Minibinder design against a PepSY-like protein

The target was a putative beta-lactamase-inhibitor-like, PepSY-like domain-containing protein from Sodaliphilus pleomorphus, or possibly one domain of it. The site was a hydrophobic loop flanked by lysines and arginines on neighboring strands and loops. Every structure and outcome here is a computed prediction, and nothing was measured in an assay.

Target sequence: MALLGVLAYQTPAIAGNDKPITVRELPARAKQVVNTHFRGKNVAVVTVERQFVGKSYDVVFASGEKLEFDRNGNWTEIDCKKSRVPAALVPSAIKNYVRKNYSGATIVQIEKARSGYEVQLSTGLELTFNKNFKVIDIDT

Starting binder, 63 residues: MKLTLVEQFKIVLKQSIIKAKNEEGLSNAEIIDMVKDMSLDFAEYVADKLEDGEITEEEVVGQ

Folding the sequences together gives this model.
């Protein structure tokens, strides 16, 4: 398996090959996220990765943000580095929890999986939520 | 082991269904969607590797 070292952000270390594609080749749902919530940001690269079992799309912006989507175009990771994840993409229960318990912190990264969510705050704190939006782990 | 890719996929699929039921708590509808997605992922992977010459048809389905 080949790893695309030039695409150094979050490229999986295992799995098949990343291949560059155009924004037009993204699934419709992924294009809508880019066009609605990252409007005005320049896309630096889009890739698709196919594995024995698994397919994903990555979008990296010139400003450094990274989006990852599953085969159906549903986002699975939004990594805004030092910037805030667009509020509309964050579930309300998670936003409310952070506002109440960590006032002044922003959400800079969110990952979504079948089991729940992982959220990274601007303070460096990482919160894990289950599918019902209950916090099940807090890590530094 | 000299399993074909189809045989390997069947094993992975069975294991994934068991995990989805027992560890991840997926509903039946979610498991059906997962199976659909895994099957499409496998088919696209195989097609890509056949086109690139990295595997042979015999490796996929046997002789």
């Amino acid at each position: 398996m080949a790893l695309l070292g030039v695409l150094a952000y979050q490229t999986p270390a295992i799995a098949g090959n990343d291949k560059p594609i155009t924004v037009r080749e993204l699934p419709a749902r992924a294009k809508q996220v880019v066009n609605t919530h990252f409007r005005g940001k320049n896309v630096a690269v889009v890739t698709v990765e196919r594995q024995f079992v698994g397919k994903s799309y990555d979008v990296v912006f010139a400003s450094g943000e990274k989006l990852e989507f599953d085969r159906n175009g549903n986002w699975t990771e939004i990594d805004c580095k030092k910037s805030r994840v667009p509020a509309a993409l964050v579930p309300s229960a998670i936003k409310n929890y952070v506002r109440k318990n960590y006032s002044g912190a922003t959400i800079v990264q969110i990952e979504k999986a079948r089991s729940g969510y992982e959220v990274q705050l601007s303070t460096g704190l990482e919160l894990t939520f289950n599918k019902n939006f209950k916090v099940i782990d807090i890590d530094t | 082991m000299k399993l074909t890719l189809v045989e390997q996929f069947k094993i992975v699929l069975k294991q994934s269904i068991i995990k989805a039921k027992n560890e991840e708590g997926l509903s039946n509808a979610e498991i059906i969607d997962m199976v659909k997605d895994m099957s499409l992922d496998f088919a696209e992977y195989v097609a890509d590797k056949l086109e690139d010459g990295e595997i042979t048809e015999e490796e996929v389905v046997g002789q």

The binder met the target with two helices. Leu5, Gln8, Phe9 and Val12 from the first, with Met38, Phe42 and Tyr45 from the second, gathered around the target's Phe52 and Val53. Acidic residues along the second helix faced the target's basic side chains. A script chose the replacements, making each variant from the best binder so far, the incumbent.

D52E lengthened a second-helix aspartate that formed a salt bridge with the target's Lys19. The modelled interaction was essentially unchanged, and the starting design stayed. Glu52 made the same bridge, suggesting that either acid could reach this flexible lysine.

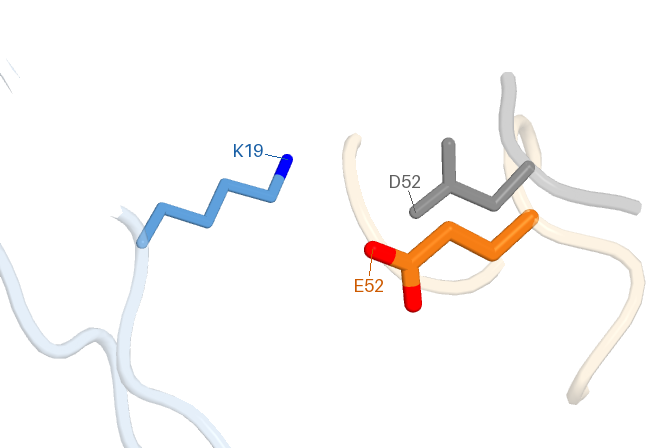
D52E beside target Lys19, with the old side chain in gray, the new one in orange and the target residue in blue. Throughout, dashed lines are the polar contacts of just the one model drawn; the description keeps to bonds found in a majority of the models.

M34Y, F42N and D48E came together on the second helix. Met34 had rested against target Arg114, Phe42 against target Phe52, and Asp48 had paired with target Lys19. The calculation strongly favored this variant, which became the incumbent. Tyr34 still lay against Arg114, Asn42 hydrogen-bonded to the backbone of Phe52, and Glu48 bridged both Lys19 and Arg50 of the target. The binder's Phe9 also reached Phe52, and its Lys49 gained a hydrogen bond to target Asn17. The added polar contacts plausibly helped, though the gain could not be assigned to one replacement.

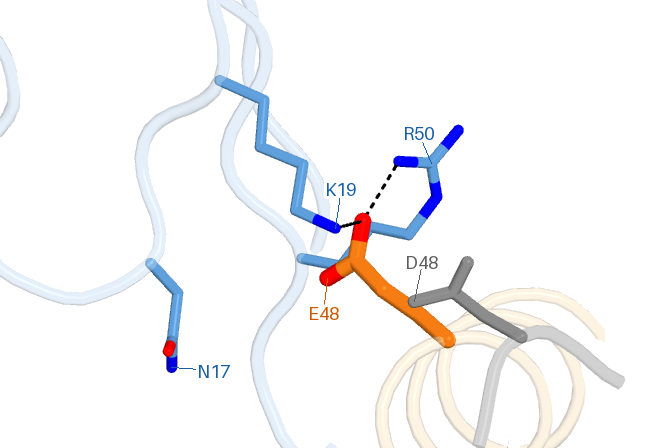
D48E with target Asn17, Lys19 and Arg50.

E48D alone shortened the acid that now spanned target Lys19 and Arg50. By the model, this variant was far less likely to bind. Asp48 kept only the Lys19 bridge, and the binder shifted, gaining first-helix contacts with target Tyr9 and Val53 while losing packing against target Arg114 and a hydrogen bond to target Lys131. In this background, glutamate's extra reach apparently helped hold the binder in position.

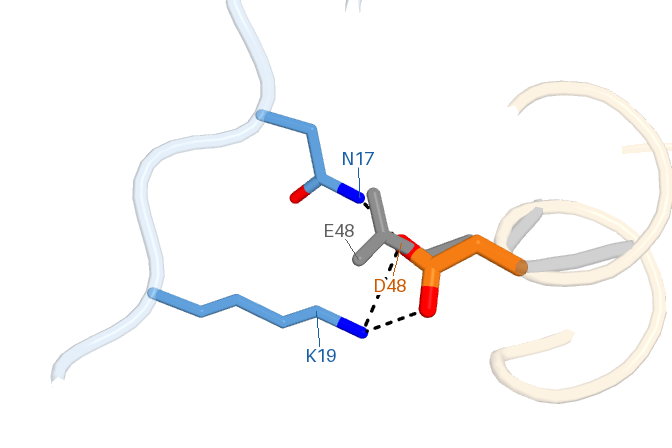
E48D near target Asn17 and Lys19, with the old binder superimposed on the new pose.

L40F, Y45E and K49G altered a leucine lying against target Arg71, a tyrosine covering target Gln51 and Phe52, and the lysine bonded to target Asn17. The result was far inferior by the score. The binder could not be placed reliably, so there were no new contacts to interpret. Trading an aromatic ring for a charge beside Phe52 was one possible cause.

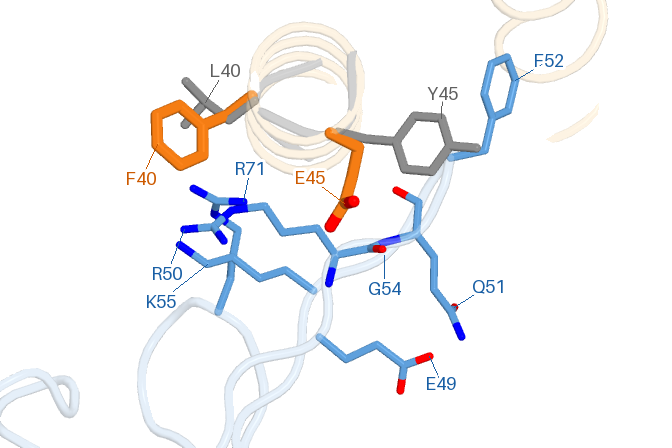
Y45E and L40F overlaid on the earlier pose, among target residues including Gln51, Phe52 and Arg71.

Another variant combined L40I, D41N and E44K. Leu40 touched target Arg71, while Asp41 paired with that arginine, lay against target Val53 and Gly54, and hydrogen-bonded to the Gly54 backbone. Glu44 bridged target Arg50, Lys55 and Arg71. The modelled interaction became much weaker, with no dependable binding geometry. The charge reversal at position 44 was the likeliest cause, since it would put a lysine among basic residues, but it was not tested alone.

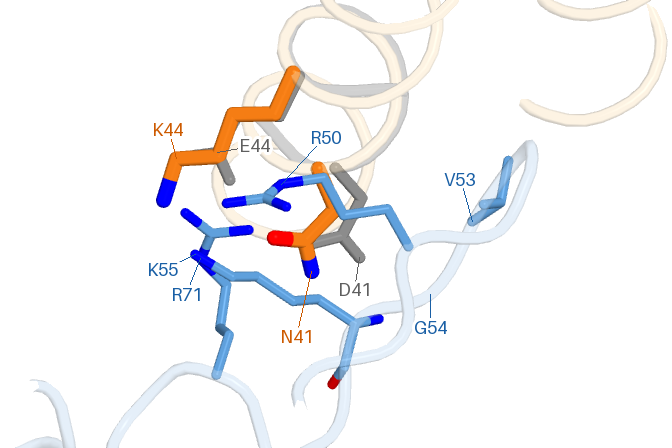
D41N and E44K overlaid on the earlier pose, with target Arg50, Val53, Gly54, Lys55 and Arg71.

L5W, F9W and E44Y introduced large aromatic side chains. Leu5 had touched target Phe52, Phe9 both Phe52 and Val53, and Glu44 the target's basic cluster. The calculation heavily disfavored the combination and left the binder's position uncertain. The tryptophans may have crowded the loop, and tyrosine could not have supplied glutamate's charge.

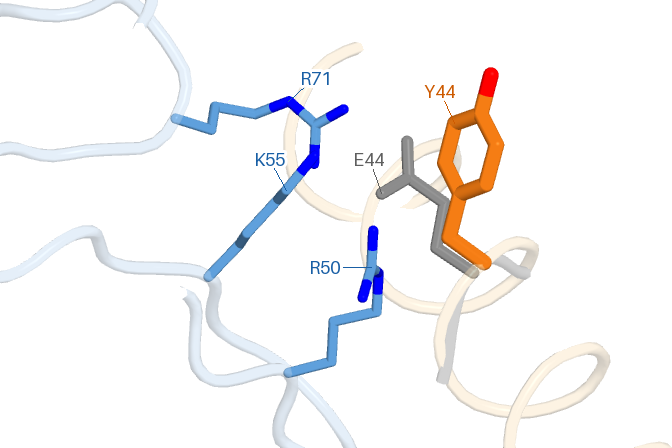
E44Y overlaid on the earlier pose, facing target Arg50, Lys55 and Arg71.

Y45E was then made by itself, replacing the ring that covered target Gln51 and Phe52. This binder was much less likely to bind, by the model, and had no well-defined placement. Tyr45 therefore seemed important in its own right, probably because it shielded nonpolar surface that a carboxylate would suit poorly. This replacement could have accounted for the earlier result with L40F and K49G, although that did not show those two to be harmless.

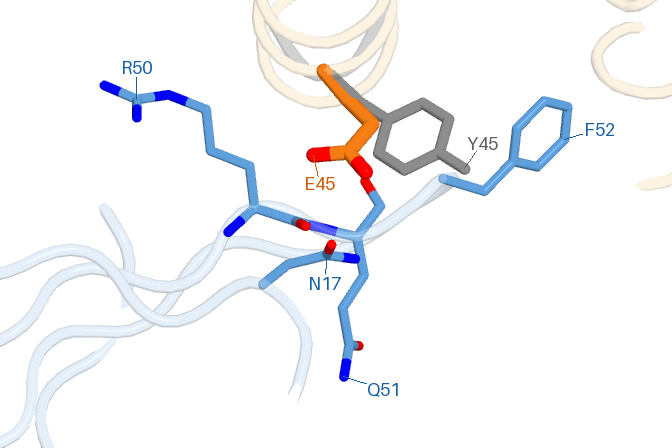
Y45E overlaid on the earlier pose, with target Asn17, Arg50, Gln51 and Phe52.

L40Q, N42V and E44Y changed the leucine beside target Arg71, the asparagine bonded to the target's Phe52 backbone, and the glutamate in the basic cluster. By the score the variant was greatly inferior, and no trustworthy complex emerged. Valine has no side-chain hydrogen-bonding group, and position 44 had again lost its acid. Either loss could have mattered, as could the more polar residue at 40.

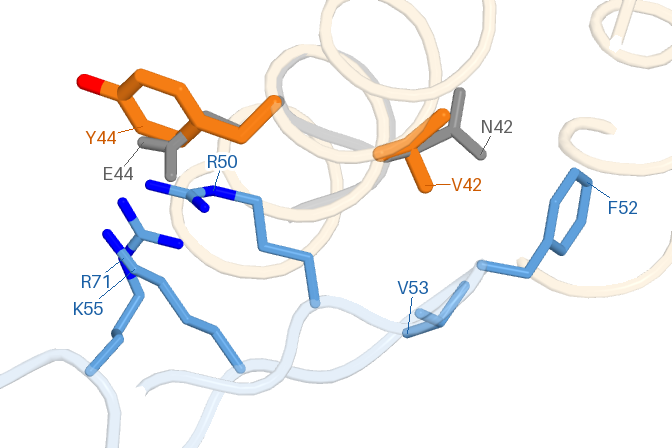
E44Y and N42V overlaid on the earlier pose, with target Arg50, Phe52, Val53, Lys55 and Arg71.

L5M, D41E and E48D left every charge as it was. Leu5 had contacted target Phe52, Asp41 had fitted between the target's loop and Arg71, and Glu48 had reached target Lys19 and Arg50. The modelled interaction weakened sharply, and the binder's location became unclear. E48D had already been costly in this incumbent, so little could be inferred about the other two replacements.

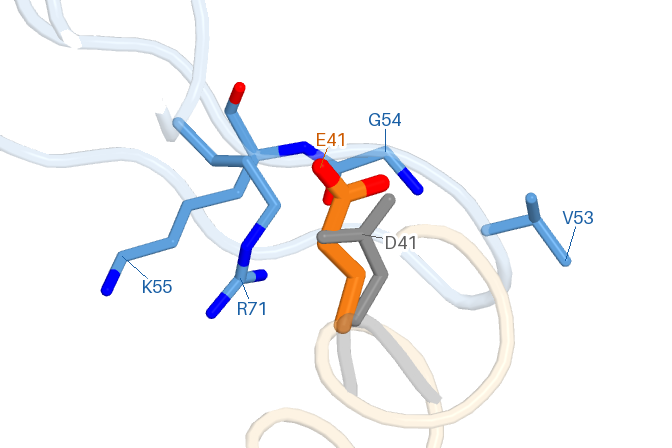
D41E overlaid on the earlier pose, with target Val53, Gly54, Lys55 and Arg71.

F9L and N42S were also tried with E48D, shrinking the ring against target Phe52 and Val53, the amide bonded to the Phe52 backbone, and the acid between target Lys19 and Arg50. The variant was strongly disfavored by the calculation, which gave no reliable arrangement. The smaller side chains may have fallen short of their partners, though E48D alone might have been enough.

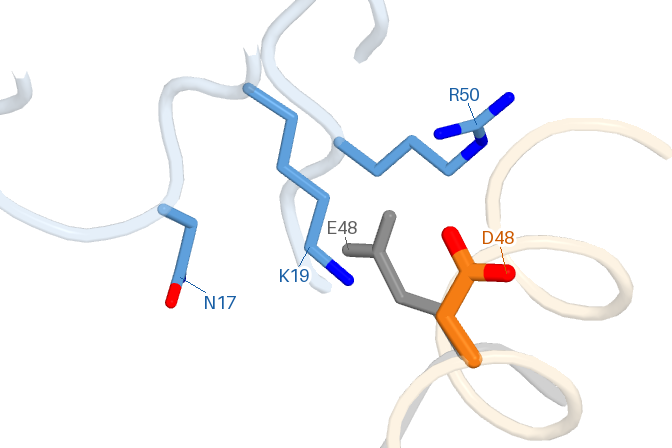
E48D overlaid on the earlier pose, with target Asn17, Lys19 and Arg50.

E24Q neutralized a first-helix glutamate that formed a salt bridge with target Arg114 and, through its backbone, a hydrogen bond to target Lys131. Binding became far less likely, by the model. Gln24 still touched and hydrogen-bonded to Arg114, but the Lys131 bond was gone, and the binder's Leu26 came away from the arginine. The charge pair had probably secured this end of the interface.

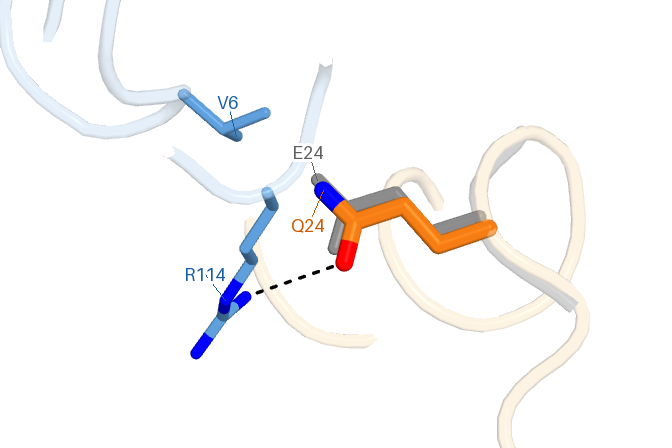
E24Q with target Val6 and Arg114, the old binder superimposed on the new pose.

Next came Y34M, D41N and E48D. Tyr34 had lain against target Arg114, Asp41 had linked the target's Gly54 backbone and Arg71, and Glu48 had bridged target Lys19 and Arg50. The variant was superior by the score and became the incumbent. Met34 kept the Arg114 contact, and Asp48 paired with Arg50. Asn41 hydrogen-bonded to Arg71 and the target's Val53 backbone while lying along Val53, Gly54 and Lys55. Elsewhere, the binder's Val12 reached Val53, its Gly25 and Glu30 engaged target Lys131, and its Glu24 released Arg114 and Lys131. The rearranged contacts may explain why Asp48 was now tolerated, although no replacement was isolated. D41N also now looked less likely to have caused the earlier loss alongside E44K.

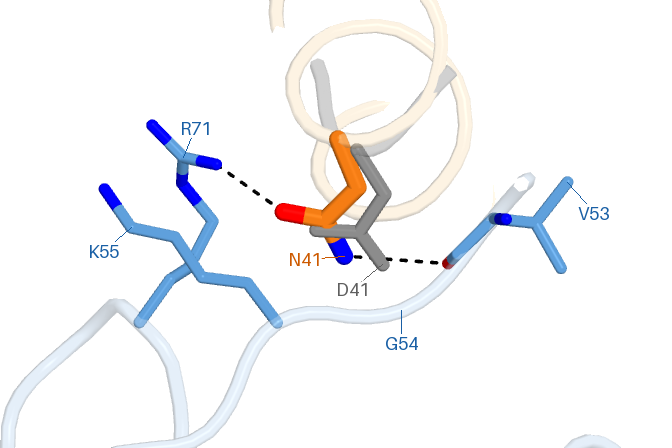
D41N with target Val53, Gly54, Lys55 and Arg71, the old binder superimposed on the new pose.

E30D shortened the second-helix acid newly paired with target Lys131. The calculation had no real preference, and Glu30 was retained. Asp30 preserved the bridge, while binder Asp33 paired with target Arg114 and binder Asp37 approached the like charge of target Asp70. Those effects may have offset one another.

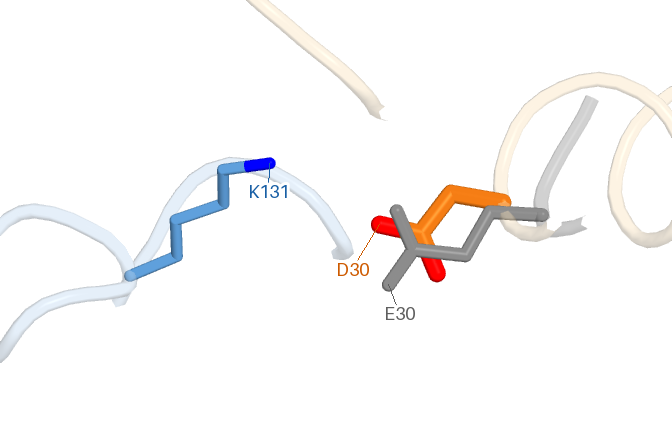
E30D beside target Lys131.

M38L put a branched side chain in place of the second-helix methionine touching target Val53. The variant was about as likely to bind, by the model, and was not carried forward. Leu38 made the same contact, so either nonpolar residue seemed adequate.

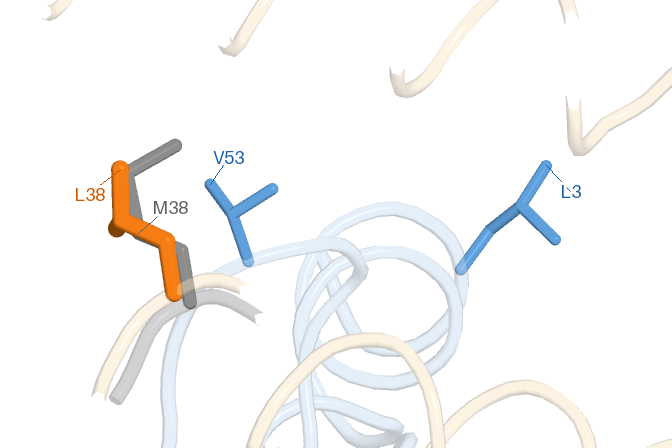
M38L with target Leu3 and Val53.

E24Q was made again, now in an incumbent whose Glu24 rested against target Ser115. The modelled interaction grew stronger, and this variant became the incumbent. Gln24 stayed against Ser115, binder Leu26 reached target Lys131, and binder Asp33 bridged to target Arg114, although binder Asp37 drew near target Asp70. The likely difference from the earlier E24Q was that the glutamate no longer had a salt bridge to lose, and a neutral amide is cheaper to shield from water than an unpaired charge.

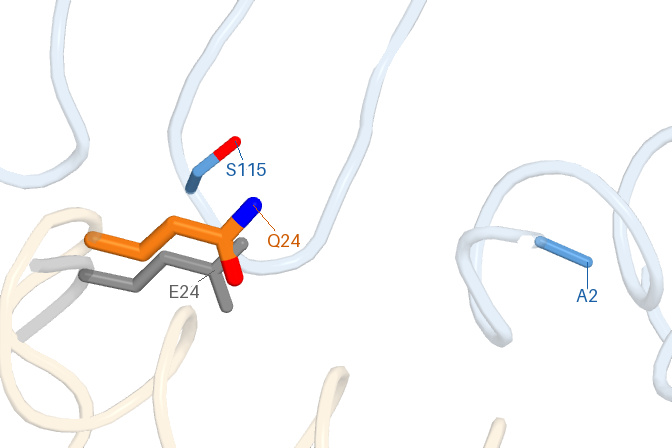
E24Q with target Ala2 and Ser115.

D33Q, D37E and L40N ran along one face of the second helix. Asp33 paired with target Arg114. Asp37 did too, besides touching target Arg71, hydrogen-bonding to target Asn72 and sitting near target Asp70. Leu40 lay against Arg71. This combination was markedly inferior by the score. Glu37 kept the attractive contacts, but Gln33 had no stable partner, Asn40 only grazed Arg71, and the binder's Gln24 and Leu26 left target Ser115 and Lys131. The losses at 33 and 40 seemed the more probable causes.

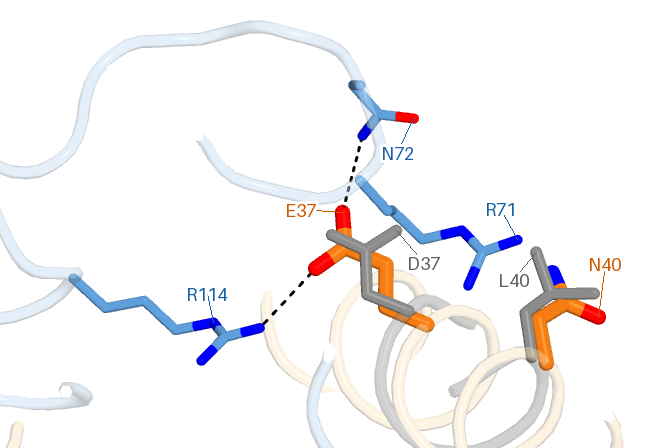
D37E and L40N with target Arg71, Asn72 and Arg114.

E30I, L40W and D48E changed the partner of target Lys131, the leucine against target Arg71, and an aspartate that by now bridged target Lys19 and touched target Arg50. The calculation disfavored them by a wide margin and could not settle the binder's placement. Since Glu48 had served well earlier, the missing charge at 30 or the bulk at 40 was more suspect, though the preference at 48 could have changed with its surroundings.

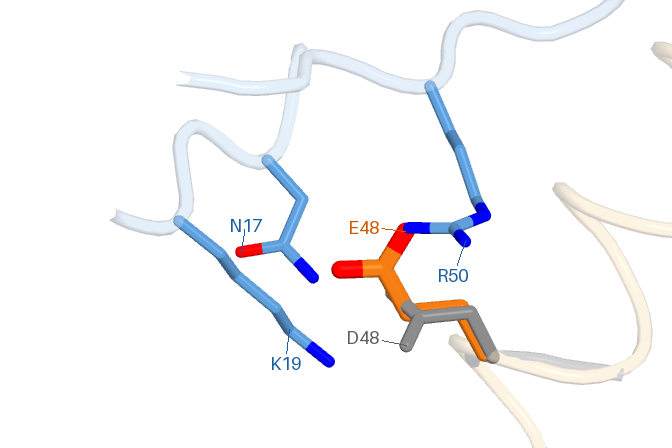
D48E overlaid on the earlier pose, with target Asn17, Lys19 and Arg50.

L3R, F9Y and D48Q involved a loop leucine with no persistent target contact, the ring against target Phe52 and Val53, and the acid paired with target Lys19. The modelled interaction became far weaker, leaving no credible geometry to inspect. A hydroxyl in the hydrophobic contact or the lost charge at 48 could have been responsible.

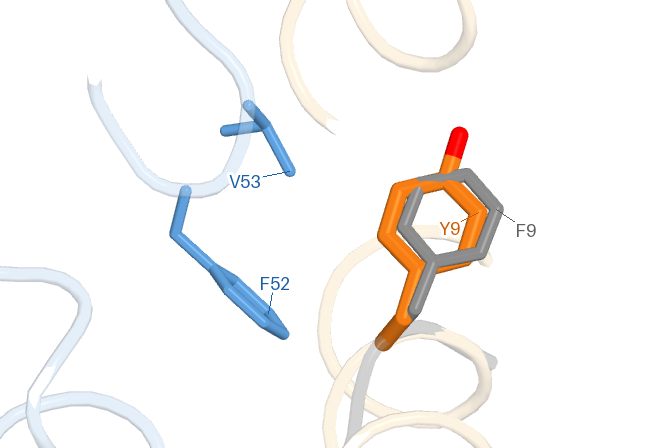
F9Y overlaid on the earlier pose, with target Phe52 and Val53.

The best design overall was the incumbent produced by the second E24Q. It differed from the start by E24Q, D41N and F42N, positions 34 and 48 having reverted. The calculation strongly favored it over the starting binder and predicted its interface with confidence.

Final sequence: MKLTLVEQFKIVLKQSIIKAKNEQGLSNAEIIDMVKDMSLNNAEYVADKLEDGEITEEEVVGQ

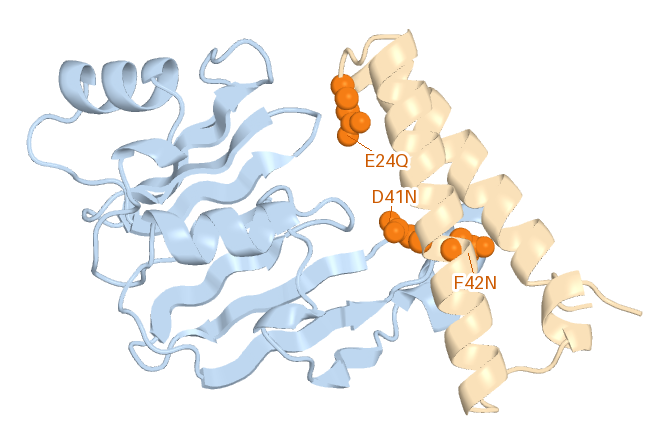
The whole final complex, with the target in pale blue, the binder in pale orange and the side chains changed by E24Q, D41N and F42N as orange spheres.

The predictions favored a largely nonpolar cradle for the target's Phe52 and Val53, built from binder Leu5, Gln8, Phe9, Val12, Tyr45 and methionine or leucine at 38, with the clearest evidence for Tyr45. Beside it, asparagines at 41 and 42 hydrogen-bonded to the loop's backbone. The target's basic residues were best met with acids: binder Glu44 for Arg50, Lys55 and Arg71, an acid at 48 for Lys19 or Arg50, either acid at 30 for Lys131, and Asp33 and Asp37 for Arg114.

The predictions disfavored glutamate at 45. They also disfavored every variant that replaced Leu5, Phe9, Leu40 or Glu44, though those changes always came with others. Two positions depended on context. Position 48 needed glutamate's length alongside Tyr34 and Asp41, but accepted aspartate alongside Met34 and Asn41. At position 24, the model preferred an acid while it paired with the target's Arg114, and a neutral amide once it lay against the target's Ser115.